Biochemist: What surface does this minibinder cover on its target, the C1q domain-containing protein from Bacillus inaquosorum?

Structural biologist: Mostly a face of β-strands, along with neighbouring loops and the C-terminal tail. The binder lays its first helix across that face, pairs its own C-terminal strand with a target strand, and reaches the tail with its first and third helices. Every structure and binding outcome here is computed, with nothing measured in an assay.

Biochemist: The target sequence is: MAANAASGVLFQNEQFDLANEYNPDTSTFSPRTAGVYSLNAAVEFQANANVDFNLEVVFLVNQDVVGGNNETQAGNLPAVVAITEILQLNAKDTVTVAMRSTAAGTIQETTRTRFAAARVPSLTS

The starting binder is: SKDEREYLRVAKRFMEIFADNFHYKSDEEIRKMMEAEIEKVKSKRAKKGLKEYLEEIFDENSPYIMGAGWYYN

Each variant mutates the incumbent, the best binder so far. Would you expect Ala19 to Val to destabilise the complex?

Structural biologist: No, the complex is likely stabilised by a large margin, and this variant becomes the incumbent. In the first helix, alanine only grazes target Asn40 and Arg114. Valine rests against both, and binder Met15 also reaches Asn40. The extra methyl groups probably fill a gap between helix and sheet.

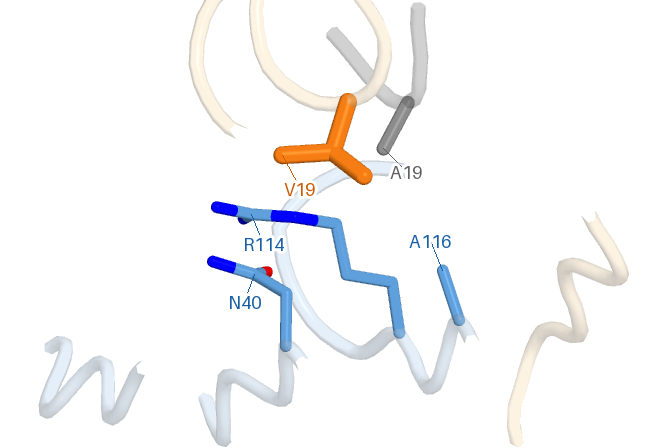
Ala19 to Val near target Asn40, Arg114 and Ala116, with the old side chain gray, the new one orange and target residues blue. These views use one predicted model apiece and draw its polar contacts as dashes; a bond that most other predictions lack is treated as absent in the text.

Biochemist: Tighter or looser binding after Gly69 to Phe?

Structural biologist: Tighter, the prediction says, so this mutation is kept too. Glycine, in the binder's strand, makes only glancing contacts. Phenylalanine nestles among target Gln15, Phe16, Arg114 and Ala116, and its backbone hydrogen-bonds to Gln15 and Phe16. Binder Gly67 and Trp70 gain backbone bonds to target Ala117 and Phe115, suggesting that the ring both buries surface and settles the strand pairing.

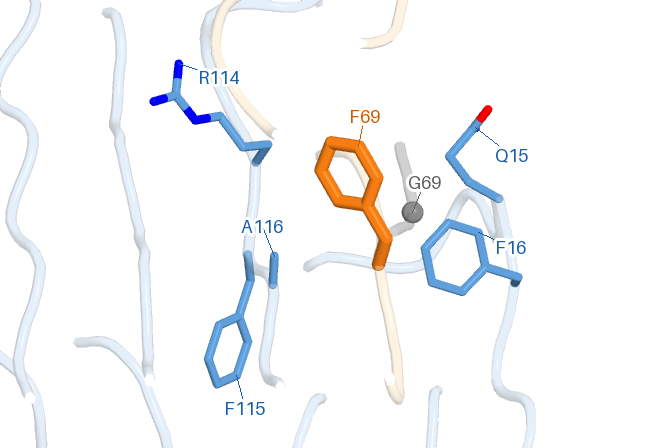
Gly69 to Phe near target Gln15, Phe16, Arg114 and Ala116, with the old binder overlaid on the new pose.

Biochemist: Explain what Ala68 to Met does to binding.

Structural biologist: It leaves predicted binding about unchanged, and the incumbent stays. This strand alanine touches target Asp17 and shares a backbone hydrogen bond with Ala117. Methionine leans on Phe16 instead. Binder Tyr64 and Ile65 gain contacts while several backbone bonds disappear, so gains and losses may cancel.

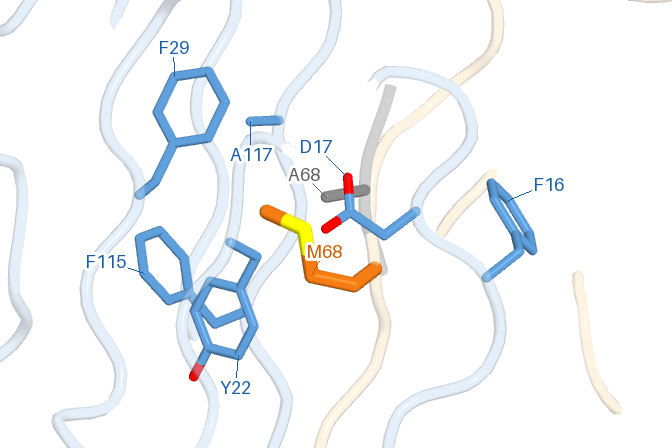
Ala68 to Met, with target Phe16, Asp17 and Ala117.

Biochemist: Would you expect Glu56 to Pro to destabilise the complex?

Structural biologist: Yes, it is likely destabilised, so the mutation is dropped. Glu56, in the third helix, only brushes target Pro121, and proline makes no lasting contact. Proline lacks the amide hydrogen a helix needs, so it may distort this region, which would fit the lost backbone bond between binder Ile65 and target Arg119.

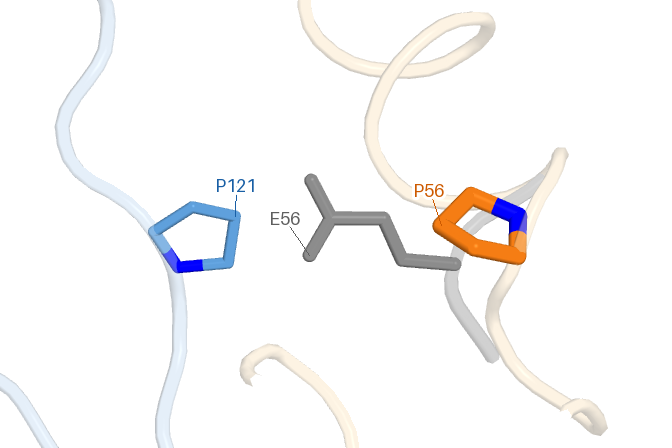
Glu56 to Pro, with target Pro121.

Biochemist: Tighter or looser after Phe69 to Tyr?

Structural biologist: Looser in the model, so phenylalanine stays. Tyrosine leaves the Gln15, Phe16, Arg114 and Ala116 site for target Glu14, Asp17, Tyr22 and Phe115, hydrogen-bonding to Asp17. The strand also changes backbone partners, with binder Ala68 bonding to Gln15 in place of Ala117. I infer that the hydroxyl is poorly accommodated in the original site and encourages a less favorable pairing.

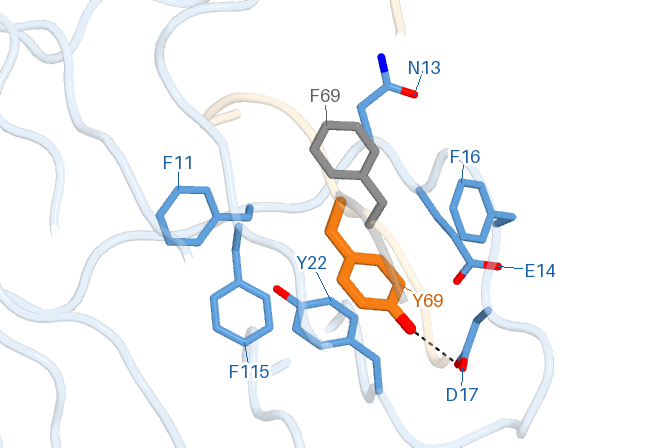
Phe69 to Tyr, with target Glu14, Asp17, Tyr22 and Phe115.

Biochemist: What does Ile65 to Gly do to binding?

Structural biologist: It is predicted to enhance binding, making this variant the incumbent. Ile65, in the loop before the strand, has a backbone bond to target Arg119 and rests on Pro121. Glycine merely skims Ala118 and Arg119, and some contacts elsewhere go, but binder Tyr64 now lies along Arg119, Val120 and Pro121. Glycine's flexibility may let the loop seat its larger neighbour.

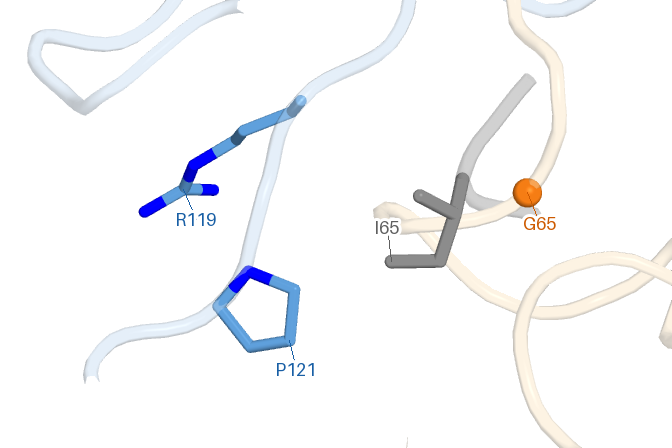
Ile65 to Gly, with target Arg119 and Pro121.

Biochemist: Would Pro63 to Glu destabilise the complex?

Structural biologist: Yes, that is the likely result, and proline is retained. In that same loop, proline hardly meets target Arg119, whereas glutamate forms a salt bridge with it. However, binder Lys12, Met15 and Glu16 all lose contacts with target Thr84. An exposed salt bridge often adds little, and proline's rigidity may help position the binder.

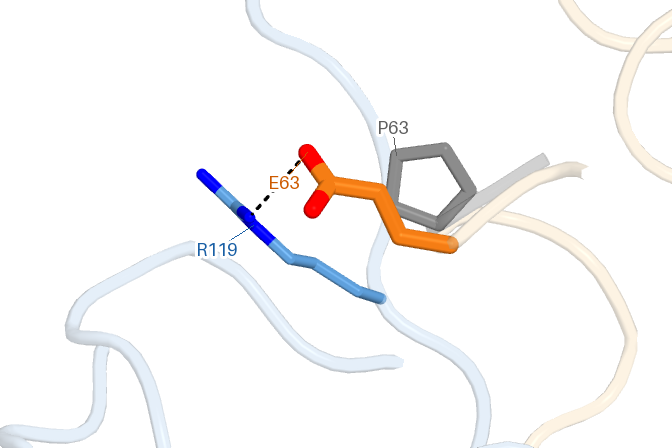
Pro63 to Glu, with target Arg119.

Biochemist: Tighter or looser after Arg45 to Tyr?

Structural biologist: Much looser by prediction, so the incumbent holds. From the third helix, arginine hydrogen-bonds to the backbone of target Leu123 and Thr124 and lies against Leu123 and Ser125. Tyrosine keeps only faint contact, and binder Glu4 and Tyr64 lose tail contacts too. Exposed backbone carbonyls suit a long, flexible hydrogen-bond donor, which a stiff ring probably cannot imitate.

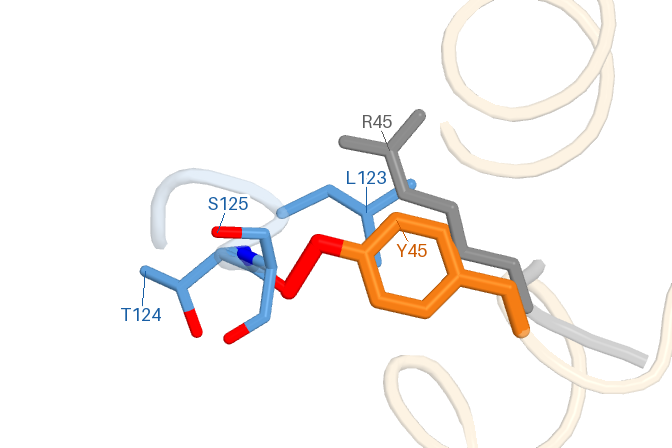
Arg45 to Tyr, with target Leu123, Thr124 and Ser125.

Biochemist: Explain what Phe22 to Val does.

Structural biologist: It leaves computed binding roughly unchanged, and is not adopted. Phe22, in the loop after the first helix, lies against target Gln15 and Phe16. Valine gives up those contacts, and the hydrogen bond from binder Glu16 to target Thr84 goes too. Neither seems essential, perhaps because binder Phe18 and Phe69 already cover Phe16.

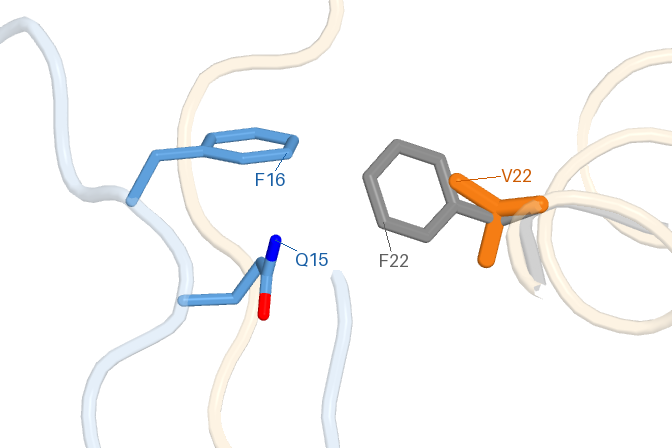
Phe22 to Val, with target Gln15 and Phe16.

Biochemist: Would you expect Lys12 to Ala to destabilise the complex?

Structural biologist: Yes, it is predicted to be less stable, so lysine remains. From the first helix, lysine stretches over target Thr84 and Ile86 and hydrogen-bonds to the Thr84 backbone. Alanine retains only Ile86, and binder Met15 and Glu16 also let go of Thr84. Lysine apparently serves twice, with a nonpolar stem for packing and an amine for bonding.

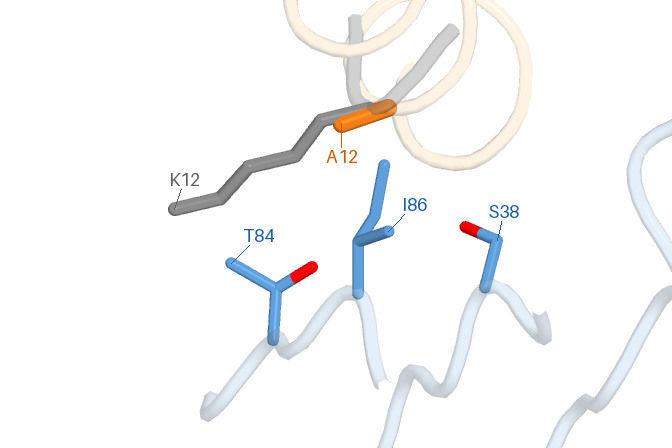
Lys12 to Ala, with target Ser38, Thr84 and Ile86.

Biochemist: Tighter or looser after Asp20 to Glu?

Structural biologist: Looser, as modelled, and the incumbent stands. Aspartate in the first helix forms a salt bridge with target Arg114. Glutamate carries the same charge but finds no stable partner, and the helix loses contacts with target Thr84. The extra methylene probably puts the carboxylate in the wrong place.

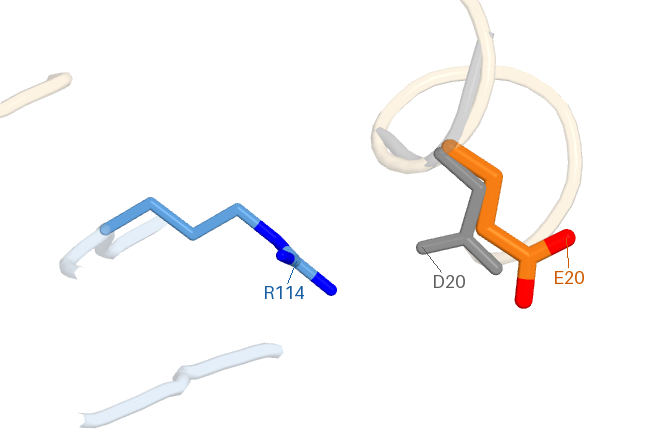
Asp20 to Glu, with target Arg114.

Biochemist: What does Met15 to Trp do to binding?

Structural biologist: It severely impairs predicted binding and is discarded. Methionine, midway along the first helix, fits among target Ser38, Asn40, Thr84, Ala116 and Ala117. Tryptophan reaches only Ser38 and Ala118, while binder Met66 loses target Phe16 and Ala118. A flexible chain can mould itself to these small residues, whereas a rigid indole probably props the surfaces apart.

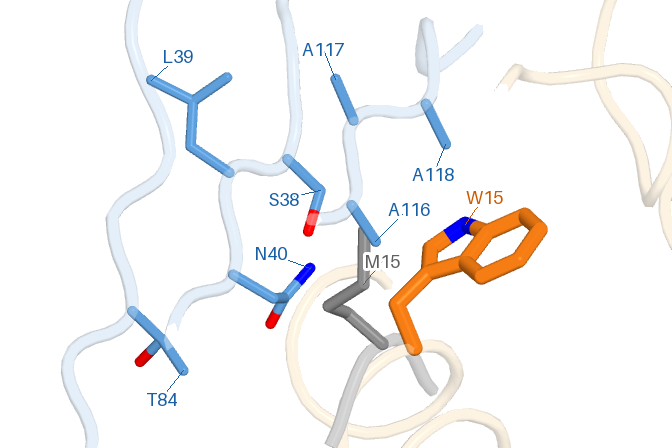
Met15 to Trp, with target Ser38, Asn40, Thr84 and Ala116 to Ala118.

Biochemist: Would Phe69 to Asp destabilise the complex?

Structural biologist: Yes, it likely does, so phenylalanine stays. Aspartate gives up the ring's contacts and sits near target Asp17 and Glu21, where like charges should repel. Its backbone now pairs with Ala117, and binder Phe18 and Met66 lose target Phe16. With glycine and tyrosine also faring worse, this position seems to favor a large, wholly nonpolar side chain.

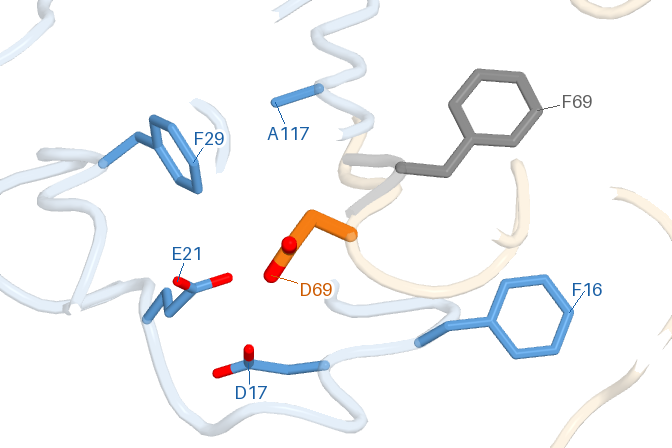
Phe69 to Asp near target Phe16, Asp17, Glu21 and Ala117, with the old binder overlaid on the new pose.

Biochemist: Tighter or looser after Leu8 to Ile?

Structural biologist: Far looser in the prediction, so leucine is kept. Both side chains touch target Ile86 from the first helix, yet with isoleucine, binder Lys12, Met15 and Glu16 lose contacts with target Thr84. A change of shape may nudge the helix, though the contacts do not really explain so large an effect.

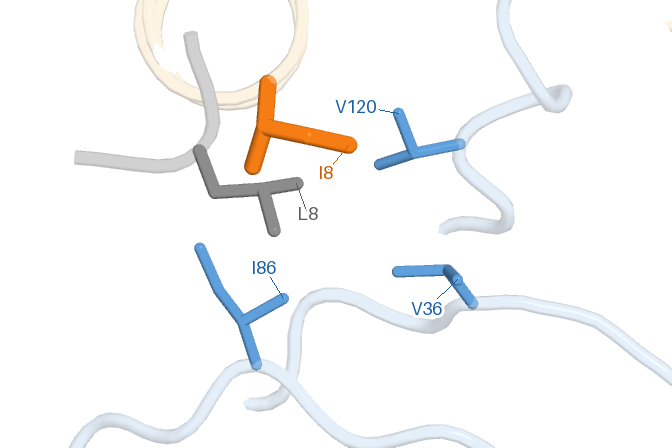
Leu8 to Ile, with target Val36, Ile86 and Val120.

Biochemist: Explain what Tyr24 to Ser does.

Structural biologist: It impairs modelled binding and is not carried forward. Tyr24, in the loop after the first helix, has only marginal contact with target Thr111, and serine has none that persists. Binder Glu16 loses its bond to target Thr84, but that also happens harmlessly with Phe22 to Val. The contacts leave this one unexplained, although the ring might support the binder's own fold.

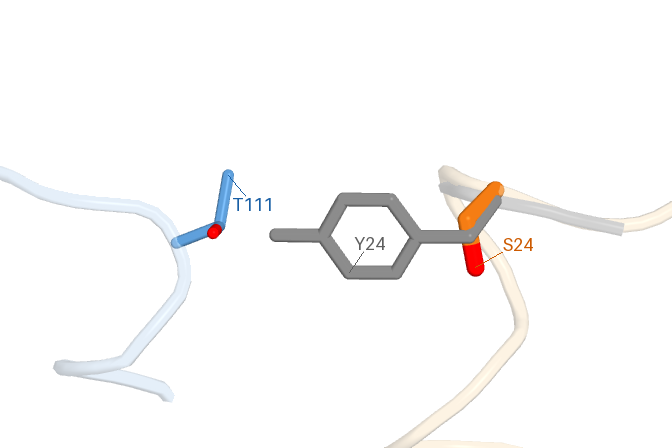
Tyr24 to Ser, with target Thr111.

Biochemist: Would you expect Leu8 to Arg to destabilise the complex?

Structural biologist: Yes, it is likely much less stable, and the incumbent is unchanged. Arginine still meets target Ile86, but binder Met15 loses Thr84, and binder Trp70 trades Gln12 and Asn13 for Ala116. Charge beside a nonpolar residue may be costly. Since isoleucine also does badly, though, leucine's particular shape probably matters.

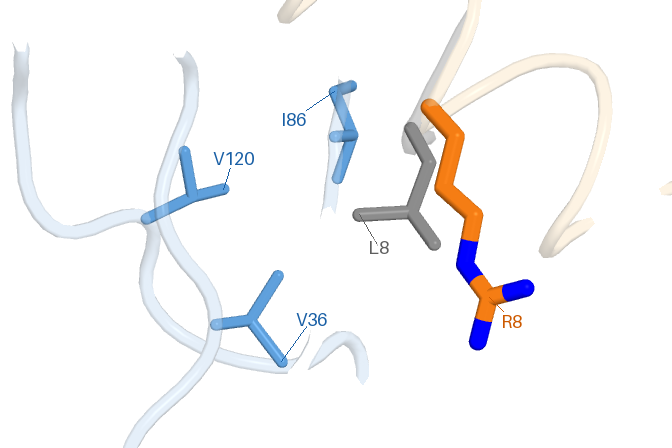
Leu8 to Arg, with target Val36, Ile86 and Val120.

Biochemist: Tighter or looser after Tyr64 to Arg?

Structural biologist: Looser, according to the model, so tyrosine stays. Its ring covers target Arg119, Val120 and Pro121 from the loop, while arginine holds on to nothing consistently. Binder Leu8 also loses target Ile86, and binder Phe69 gains Tyr22 and Phe29, suggesting a shifted pose. A positive charge probably suits neither the nonpolar pair nor Arg119.

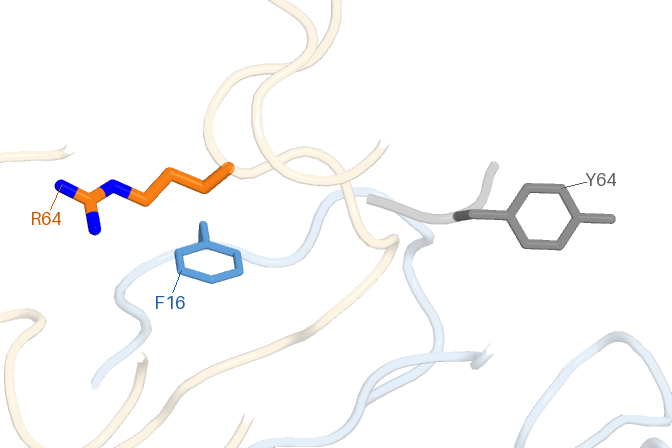
Tyr64 to Arg near target Phe16, with the old binder overlaid on the new pose.

Biochemist: What does Tyr7 to Glu do to binding?

Structural biologist: It greatly impairs predicted binding and is set aside. Tyr7, early in the first helix, lies against target Val120 and Leu123 and hydrogen-bonds to the Pro121 backbone. With glutamate, the binder cannot be placed reliably, so its new contacts are unknown. Presumably a carboxylate replaces neither the ring's nonpolar surface nor its hydroxyl donor.

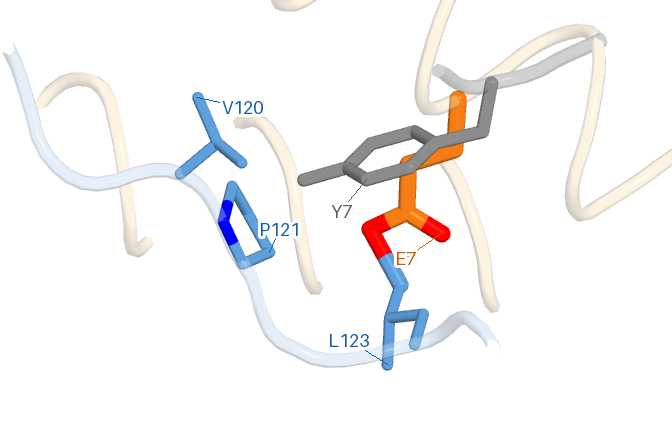
Tyr7 to Glu, with target Val120, Pro121 and Leu123.

Biochemist: Which design comes out best overall?

Structural biologist: The one combining Ala19 to Val, Gly69 to Phe and Ile65 to Gly. It is predicted to bind far better than the starting binder, with a confidently modelled interface.

Its sequence is: SKDEREYLRVAKRFMEIFVDNFHYKSDEEIRKMMEAEIEKVKSKRAKKGLKEYLEEIFDENSPYGMGAFWYYN

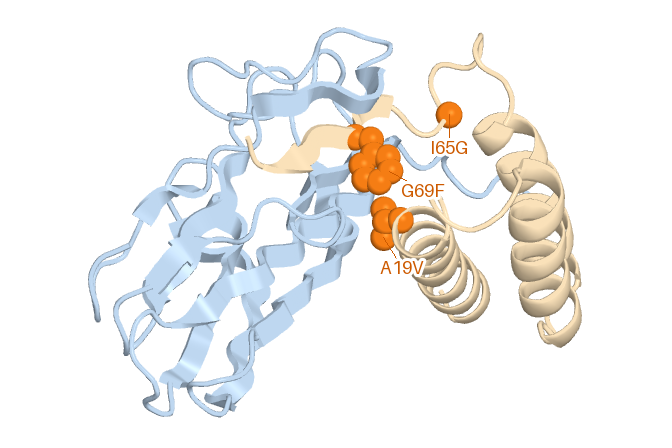
The whole final complex, with the target pale blue, the binder pale orange and the side chains that differ from the start as orange spheres.

Biochemist: So what does this target want from a binder?

Structural biologist: The predictions favor a helix fitted closely to the sheet: leucine at binder position 8 against target Ile86, lysine at 12 reaching Thr84, flexible methionine at 15, valine at 19 beside Asn40, and short, acidic aspartate at 20 for Arg114. They also favor a backbone-paired strand with phenylalanine at 69 beside target Phe16. Binder Trp70, Tyr71 and Tyr72 make broad contacts there, though no variant tests them.

Along the target's tail, they favor tyrosines at binder positions 7 and 64 over Val120 and Pro121, arginine at 45 to bond to the backbone, and glycine at 65 next to Tyr64. Binder Pro63 and Tyr24 are worth keeping despite scant contact, while positions 22 and 68 tolerate the changes tried.

They argue against bulk at 15, proline at 56, a hydroxyl or acid at 69, and charge at 7, 8 or 64. Even conservative swaps at 8 and 20 weaken predicted binding, and a new salt bridge may not repay the contacts lost elsewhere.